# Side-chain swaps in a minibinder against a bacterial oxidoreductase

The target is a bacterial SDR family NAD(P)-dependent oxidoreductase.

Target sequence: MVVIAGKAVLITGGNRGIGRALVEEALRRDASRVYLGTRAPVEHPDGRVTPLALGVTDREQIRRAVDAVESLDVLINNAGIALYDDLSDRRVIEQHLAVNLFGTYDVTQAFLPLLIRSGGAVVNNLSVNAFAPFPVIPAYSASKAALFNLTQSLRALLTEHGVSVHAVLTGPVDTDMSRDADSRGSVQLTV

Starting minibinder, 64 residues: SIYIAGLTDPEERRRFVRAIREYAEENGINVVIRPADPSTVPEAMEDSLEILDEYGPDIVVFLI

The predicted pose of the binder on its target:
């Protein structure tokens, strides 16, 4: 059971879409503190929300965010990218691995001491695309497959430390991604 | 094996559900599977907090 009421919750990528909905739901479930982790901090009108500068690929921001958090009960790894591609350029795969896999890993490792202290929980936003890749986002699908396997390994390894690990598999992808795909890489998590 | 291409196919969806349930049983883990509307995917993580609080599954799956 992952209890939200009276707890300190950190949400990465909490400024729009799924992340914004998660912040609002955590508040509705009576979280005592919601840390809103984004590359550029975003103010929130609720006094229980604390903006943090936390880009998941920025190790200095991660370090400073850990220093700013006194206690943590729930880490929600929601930050990610989903860019249109066709596997012709390995750099697109590297981008997805950097954010979706290694970014999640780095944030989780950095906050792990706090989570061990609280007997807390990690919740990873994954995708059914980890198992059923869509042809227009193969790099995204590969990164989520890697993250799913990592998440299951973490769950097994962290049990002895009193930390629970949870996977949320969402689907399907918005099929209108071709209209939004360009080299500027606007990040839209559609799954 | 958990590989599934095209979860919009009902047969492939049934195979995926079977595979994830077998994986869960073999490893002693809990799974909650819920239907999802494609237009509400951003809200799926919101619903996941309710499911995690009430049932505490190791894996939550939202399928169309």
């Amino acid at each position: 059971m992952v209890v939200i009421a009276g707890k300190a919750v950190l949400i990465t990528g909490g400024n729009r879409g799924i992340g914004r909905a998660l912040v609002e739901e955590a508040l509705r479930r009576d979280a005592s503190r919601v840390y809103l982790g984004t590359r550029a901090p975003v103010e929130h009108p609720d006094g229980r929300v604390t903006p943090l500068a936390l880009g998941v690929t920025d190790r200095e921001q991660i370090r400073r965010a850990v220093d700013a958090v006194e206690s943590l009960d729930v880490l929600i790894n929601n930050a990610g990218i989903a860019l249109y591609d066709d596997l012709s350029d390995r750099r697109v795969i590297e981008q997805h691995l950097a954010v979706n896999l290694f970014g999640t890993y780095d944030v989780t490792q950095a906050f792990l001491p706090l989570l061990i202290r609280s007997g807390g929980a990690v919740v990873n936003n994954l995708s059914v695309n980890a198992f059923a890749p869509f042809p227009v986002i193969p790099a995204y699908s590969a990164s989520k497959a890697a993250l799913f396997n990592l998440t299951q390994s973490l769950r097994a390894l962290l049990t002895e430390h009193g930390v629970s690990v949870h996977a949320v598999l969402t689907g399907p992808v918005d099929t209108d991604m071709s209209r939004d795909a360009d080299s500027r890489g606007s990040v839209q998590l559609t799954v | 094996s958990i590989y599934i291409a095209g979860l919009t196919d009902p047969e492939e969806r049934r195979r995926f559900v079977r595979a994830i349930r077998e994986y869960a049983e073999e490893n002693g883990i809990n799974v909650v599977i819920r239907p999802a509307d494609p237009s509400t995917v951003p809200e799926a993580m919101e619903d996941s907090l309710e499911i995690l609080d009430e049932y505490g599954p190791d894996i939550v799956v939202f399928l169309i």

Every binding verdict here comes from evaluating a predicted interface, so structures and outcomes alike are computed, not measured.

## The binder's loops, helices and second strand

Is the binder's p.Leu7Tyr + p.Ile29Leu + p.Val60Thr variant worth pursuing?

Result: No, it is predicted to bind worse. The swaps put an aromatic ring in one loop, reshape a hydrophobic side chain in another and add a hydroxyl to the second strand. Neither version docks convincingly, so contacts cannot explain the decline. The starting sequence remains the reference, meaning the best design so far.

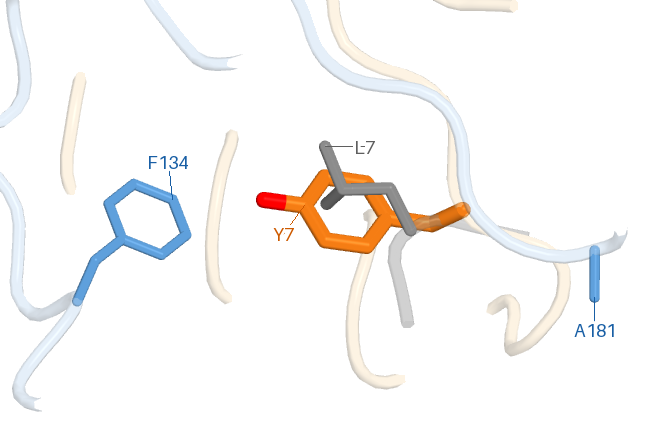
The p.Leu7Tyr swap, with the old binder laid onto the new pose, the old side chain gray, the new one orange, and target Phe134 and Ala181 blue. Only one of the repeated predictions is pictured each time, with dashes for its possible hydrogen bonds; some don't hold up in repeat predictions, and the text doesn't count them.

Is p.Glu46Met + p.Leu49Lys + p.Asp53Pro a poorer binder than the reference?

Result: Yes, it is modelled as poorer. Again there is no reliable pose. All three swaps sit in the second helix, where proline could disrupt the backbone and lysine puts a charge in place of a hydrophobic group.

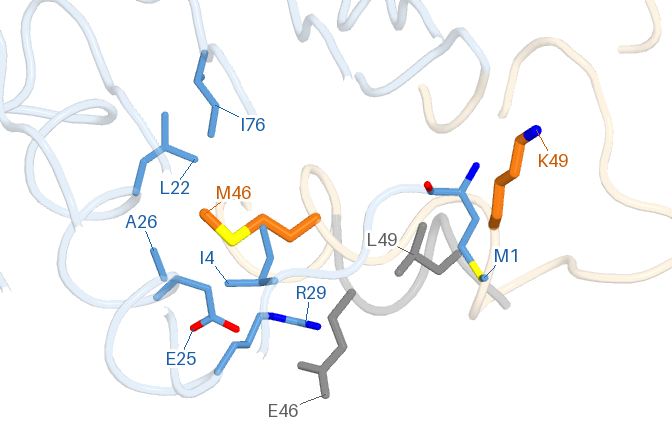
The p.Glu46Met + p.Leu49Lys swaps with target Leu22, Glu25 and Arg29, the old binder overlaid on the new pose.

True or false: p.Val60Trp + p.Phe62Met would boost affinity.

Result: False; predicted affinity goes down. The second strand gains a bulky ring at position 60 and loses one at 62. The binder's placement stays uncertain, leaving the cause open.

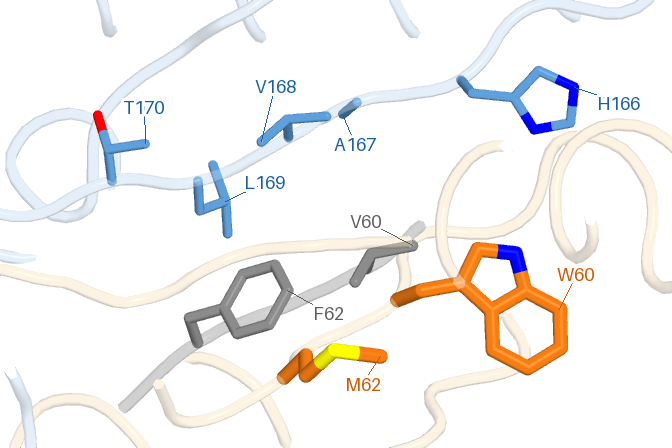
The p.Val60Trp + p.Phe62Met swaps with target His166 through Thr170.

Can p.Ala5Val + p.Ala44Leu + p.Ile59Val be regarded as beneficial for engaging the target?

Result: No, it is predicted to be detrimental. Hydrophobic side chains grow in a loop and the second helix, while one shrinks in the second strand. No trustworthy contacts emerge to interpret.

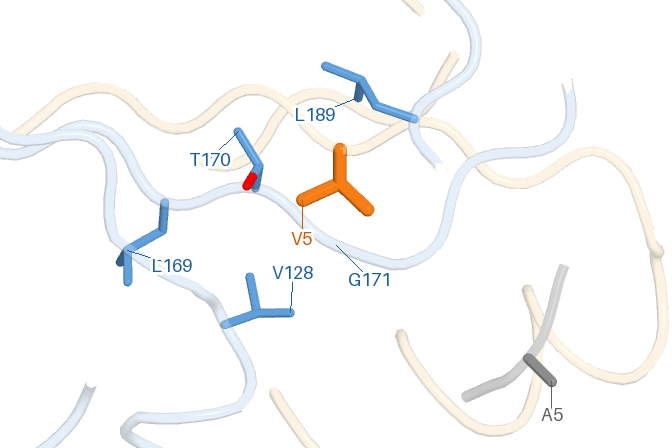
The p.Ala5Val swap with target Val128, Leu169 and Thr170, the old binder overlaid on the new pose.

Compared with the reference, does p.Ile4Met + p.Gly56Met + p.Phe62His improve binding?

Result: No, computed binding declines. Two loop positions become methionine, one at the expense of a flexible glycine, and the strand takes a more polar ring. With docking still unresolved, no swap can be singled out.

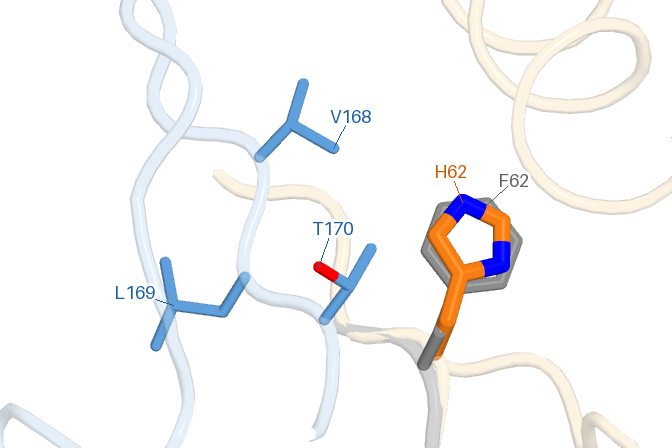
The p.Phe62His swap with target Val168, Leu169 and Thr170.

Does p.Leu7Gln + p.Glu46Val leave affinity unchanged?

Result: No, predicted affinity actually increases, and this design becomes the reference. The binder now takes a well-defined position. Its Val46, in the second helix, rests against target Ala21, Leu22 and Glu25, while its loop residue Gln7 only grazes target Pro172.

Valine plausibly suits this patch because it offers a nonpolar surface and removes a negative charge near target Glu25. The swaps arrive together, however, so neither earns sole credit.

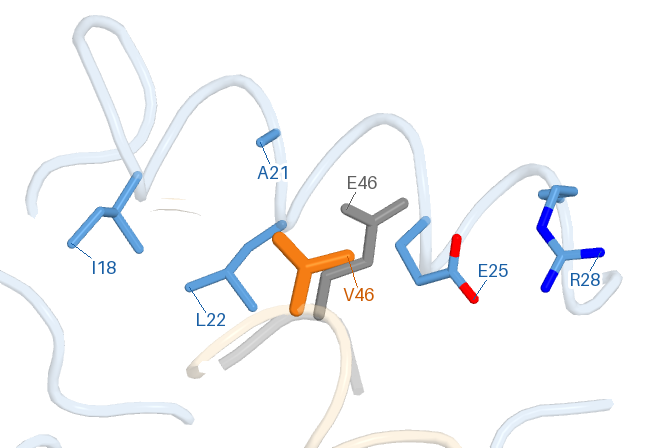
The p.Glu46Val swap with target Ala21, Leu22 and Glu25.

## Around the target's strand and Arg155

Is p.Tyr23Gln + p.Phe62Met worth pursuing for binding?

Result: No, it is expected to bind worse, and its pose is no longer dependable. In the reference, Tyr23 on the binder's first helix lies against target Gln152. Binder Phe62 covers target Val168 and Thr170, and its backbone hydrogen-bonds to those of target Leu169 and Gly171. Methionine can still make such backbone bonds, so the loss of one or both aromatic rings is a likelier cause.

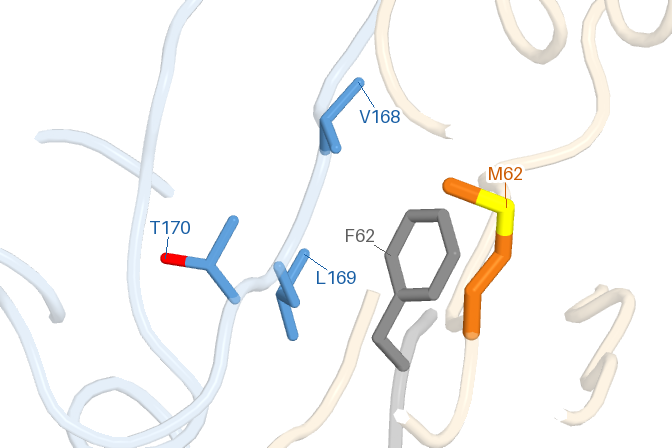
The p.Phe62Met swap with target Val168, Leu169 and Thr170.

Is p.Ile29Leu + p.Pro57Ser a poorer binder than the reference?

Result: Yes, far poorer in the prediction, with no settled pose. Both positions lie in loops. Beforehand, binder Ile29 leans on target Arg155, and the backbone of binder Pro57 hydrogen-bonds to target His166. Proline's rigidity may hold the approach to the second strand in shape, though this pair cannot separate that effect from the change at 29.

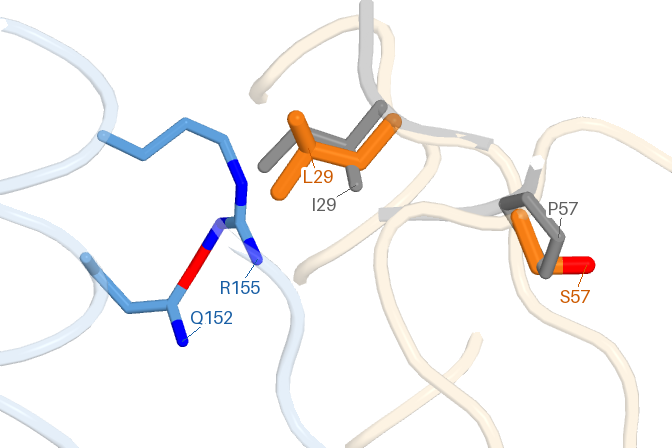
The p.Ile29Leu + p.Pro57Ser swaps with target Gln152 and Arg155.

## Along the binder's second helix

True or false: p.Thr40Asn + p.Val41Ser + p.Asp53Glu would boost affinity.

Result: True, modelled affinity goes up, and all three swaps carry forward. Binder loop position 40 has no lasting target contact either way, and Ser41 only brushes target Val173, where valine made fuller contact. In the helix, Glu53 keeps the salt bridge that aspartate made with target Arg29. Its longer reach may ease that pairing, but the pose also shifts, and the contacts do not clearly explain the gain.

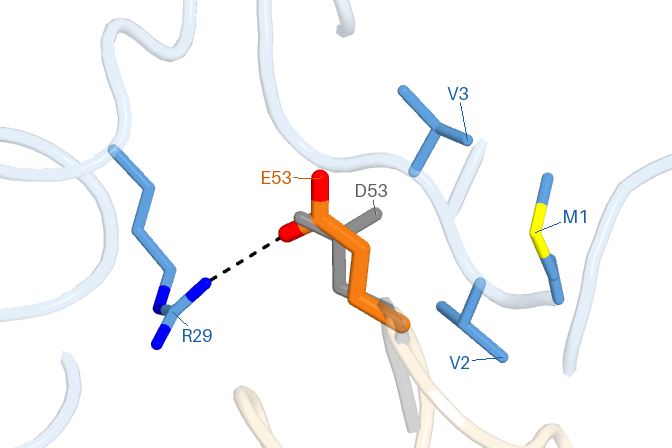
The p.Asp53Glu swap with target Val2 and Arg29.

Can p.Ala44Ser + p.Glu50Lys + p.Val61Gln be regarded as beneficial?

Result: No, it is predicted to be strongly detrimental. Binder Lys50 still lies against target Arg29, but the salt bridge gives way to neighboring positive charges. On the binder's strand, Val61 packed against target Leu169, whereas polar Gln61 merely skims Leu169 and Val128. Binder position 44 hardly reaches target Thr170 in either form. The pose moves, and both the charge reversal and the lost hydrophobic contact are plausible causes.

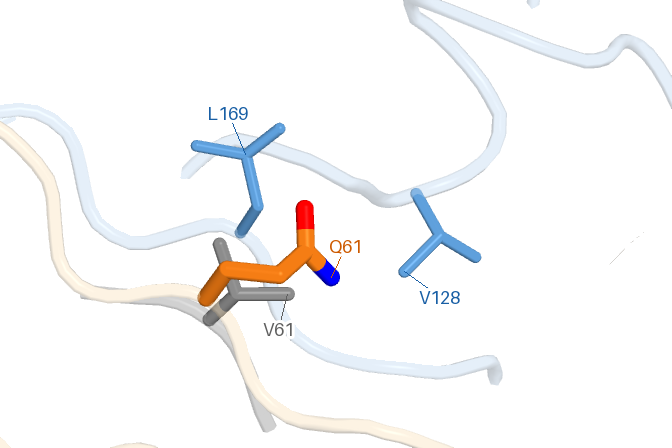
The p.Val61Gln swap with target Val128 and Leu169.

Does p.Ser1Asp + p.Met45Gln + p.Glu50Phe improve on the reference?

Result: No, computed binding declines sharply, and the placement becomes unreliable. In the reference, binder Met45 nestles among target Ile18, Leu22, Asn125 and Val168, a mostly hydrophobic pocket that probably suits glutamine's amide poorly. Phenylalanine at 50, like lysine, cannot form the salt bridge to target Arg29. Binder Ser1 has no stable contact to lose, so suspicion falls on the helix swaps.

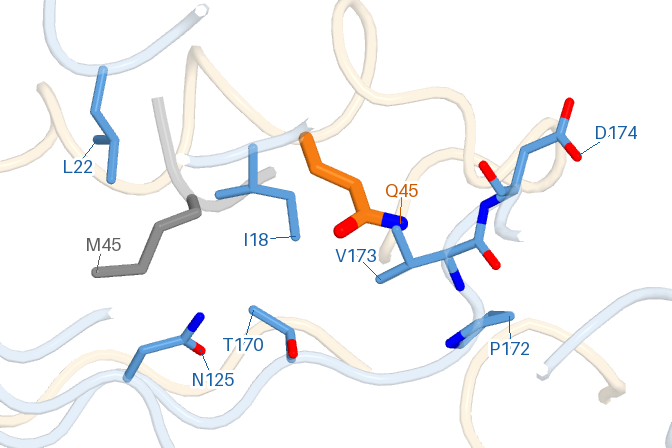
The p.Met45Gln swap, laid onto the earlier design's pose, with target Ile18, Leu22 and Asn125.

Does p.Ile29Leu + p.Pro42Thr leave affinity where it was?

Result: No, predicted affinity increases, making this the new reference. Both positions keep their partners: binder Leu29 meets target Arg155, and binder Thr42 meets target Ile18. Elsewhere, binder Ile2 and Phe16 gain contacts with target Pro135 and Ala132 respectively, while binder Val46 loses target Leu22.

Replacing proline may let the second helix settle differently. Since Leu29 is tolerated here, p.Pro57Ser becomes the stronger suspect in the earlier pairing, although the surrounding sequence has changed.

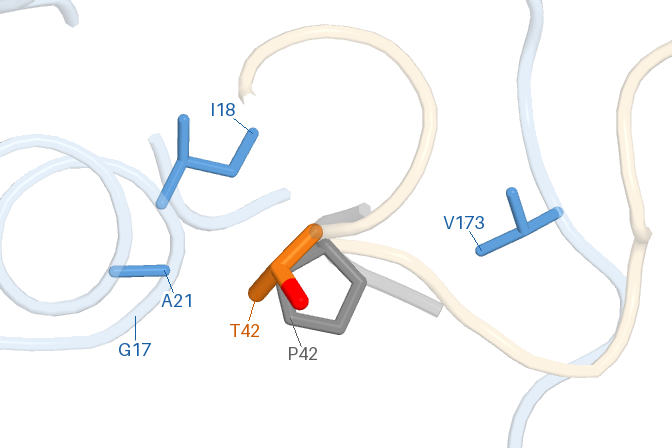
The p.Pro42Thr swap with target Gly17, Ile18, Ala21 and Val173.

## The first helix and the strand region

Is p.Ala19Arg + p.Ile20Met + p.Glu43Arg worth pursuing?

Result: Yes, it is predicted to bind better, and all three swaps join the reference. In the binder's first helix, Arg19 reaches target Phe131, where alanine had no consistent contact, and Met20 keeps isoleucine's contact with that ring. Long, flexible side chains may cover an aromatic surface well. Binder position 43, in the second helix, has no steady partner before or after.

Binder Gln7 also gains a hydrogen bond to target Asn129, and binder Leu63 meets target Val128. Meanwhile, binder Ile2, Val60 and Val61 lose their packing against target Pro135, Val168 and Leu169 respectively. The benefit cannot be assigned to one swap.

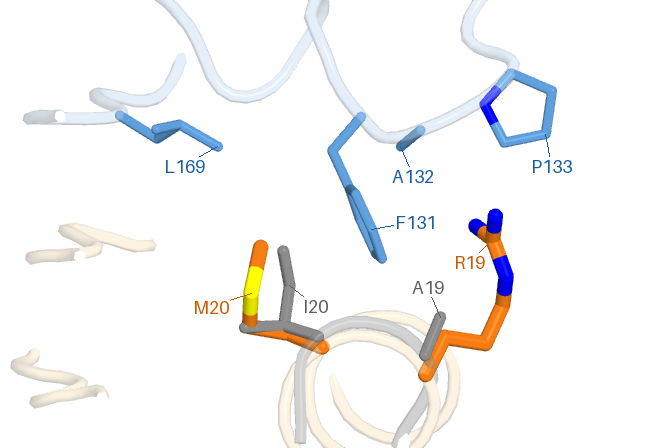
The p.Ala19Arg + p.Ile20Met swaps with target Phe131, Ala132 and Pro133.

Is p.Ala5Leu + p.Ile64Tyr a poorer binder than the reference?

Result: No, it is modelled as roughly equivalent, and the reference stands. In the binder's loops, Leu5 gains a contact with target Pro172, while Tyr64 trades isoleucine's packing there for a hydrogen bond to that proline's backbone. Binder Gln7 loses its hydrogen bond to target Asn129 and its contacts with target Phe134 and Pro172. The gains and losses may cancel.

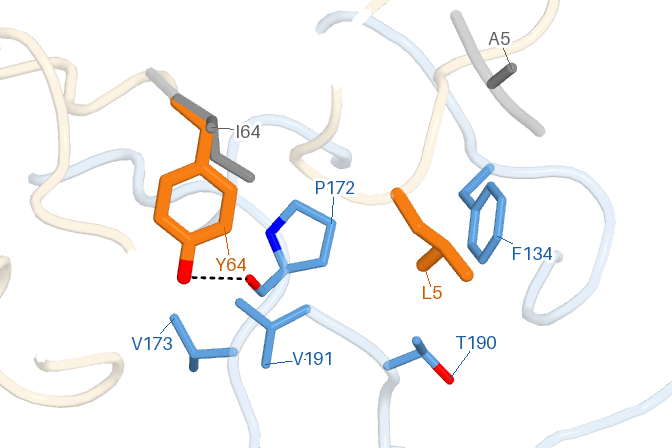
The p.Ala5Leu + p.Ile64Tyr swaps with target Phe134 and Pro172, the old binder overlaid on the new pose.

True or false: p.Val60Ala + p.Ile64Val would boost affinity.

Result: False; predicted affinity stays about level, and neither swap is kept. Binder Ala60 preserves the backbone hydrogen bonds to target Ala167 and Leu169, and binder Val64 still touches target Pro172, which may explain why trimming is tolerated. Binder Ala44 and Phe62 pick up target Thr170 and Val168 respectively. In exchange, binder Leu49 and Leu63 lose target Ile4 and Val128, and binder Glu50 loses its salt bridge to target Arg29.

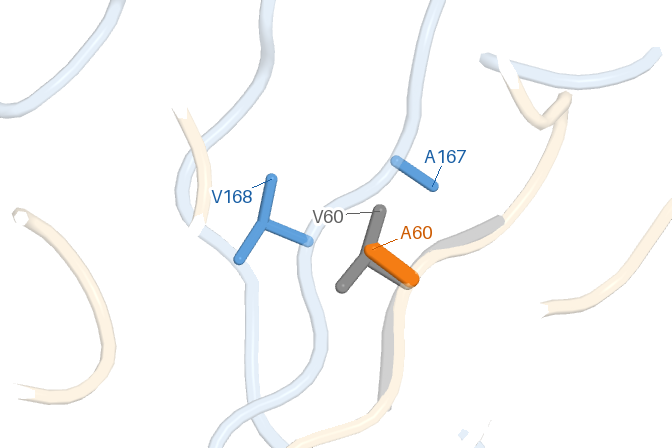
The p.Val60Ala swap with target Ala167 and Val168.

## What this target wants

The best design overall carries p.Leu7Gln + p.Ala19Arg + p.Ile20Met + p.Ile29Leu + p.Thr40Asn + p.Val41Ser + p.Pro42Thr + p.Glu43Arg + p.Glu46Val + p.Asp53Glu. It is predicted to bind far better than the start, with a confidently modelled interface.

Final sequence: SIYIAGQTDPEERRRFVRRMREYAEENGLNVVIRPADPSNSTRAMVDSLEILEEYGPDIVVFLI

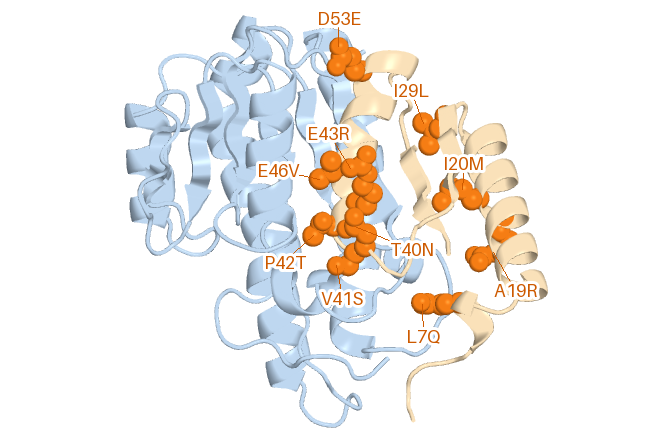
The final complex, with the target pale blue, the binder pale orange and side chains that differ from the start as orange spheres.

The predictions favor a second helix with a nonpolar face, Met45, Val46, Leu49 and Leu52, against the target surface around Ile18, Ala21, Leu22 and Val2. Beside it, they favor acidic binder residues at 50 and 53 facing target Arg29, although the salt bridge from 50 can lapse when other contacts form.

The binder's strand pairs with target Ala167, Leu169 and Gly171 through the backbones of positions 60 and 62. Valine or alanine serves at 60, while every design replacing Phe62 fares worse. Just before the strand, binder Pro57 hydrogen-bonds to target His166, and binder Asp58 forms a salt bridge with target Arg155. On the first helix, long or aromatic side chains at 16, 19, 20 and 23 surround target Phe131, and binder Gln7 supplies a polar partner for target Asn129.

The predictions discourage polar replacements at binder positions 45 and 61, a positive charge at 50, and the loss of Tyr23, Pro57 or Phe62. Each of these lessons comes from combined swaps, so the contribution of any single position remains an inference.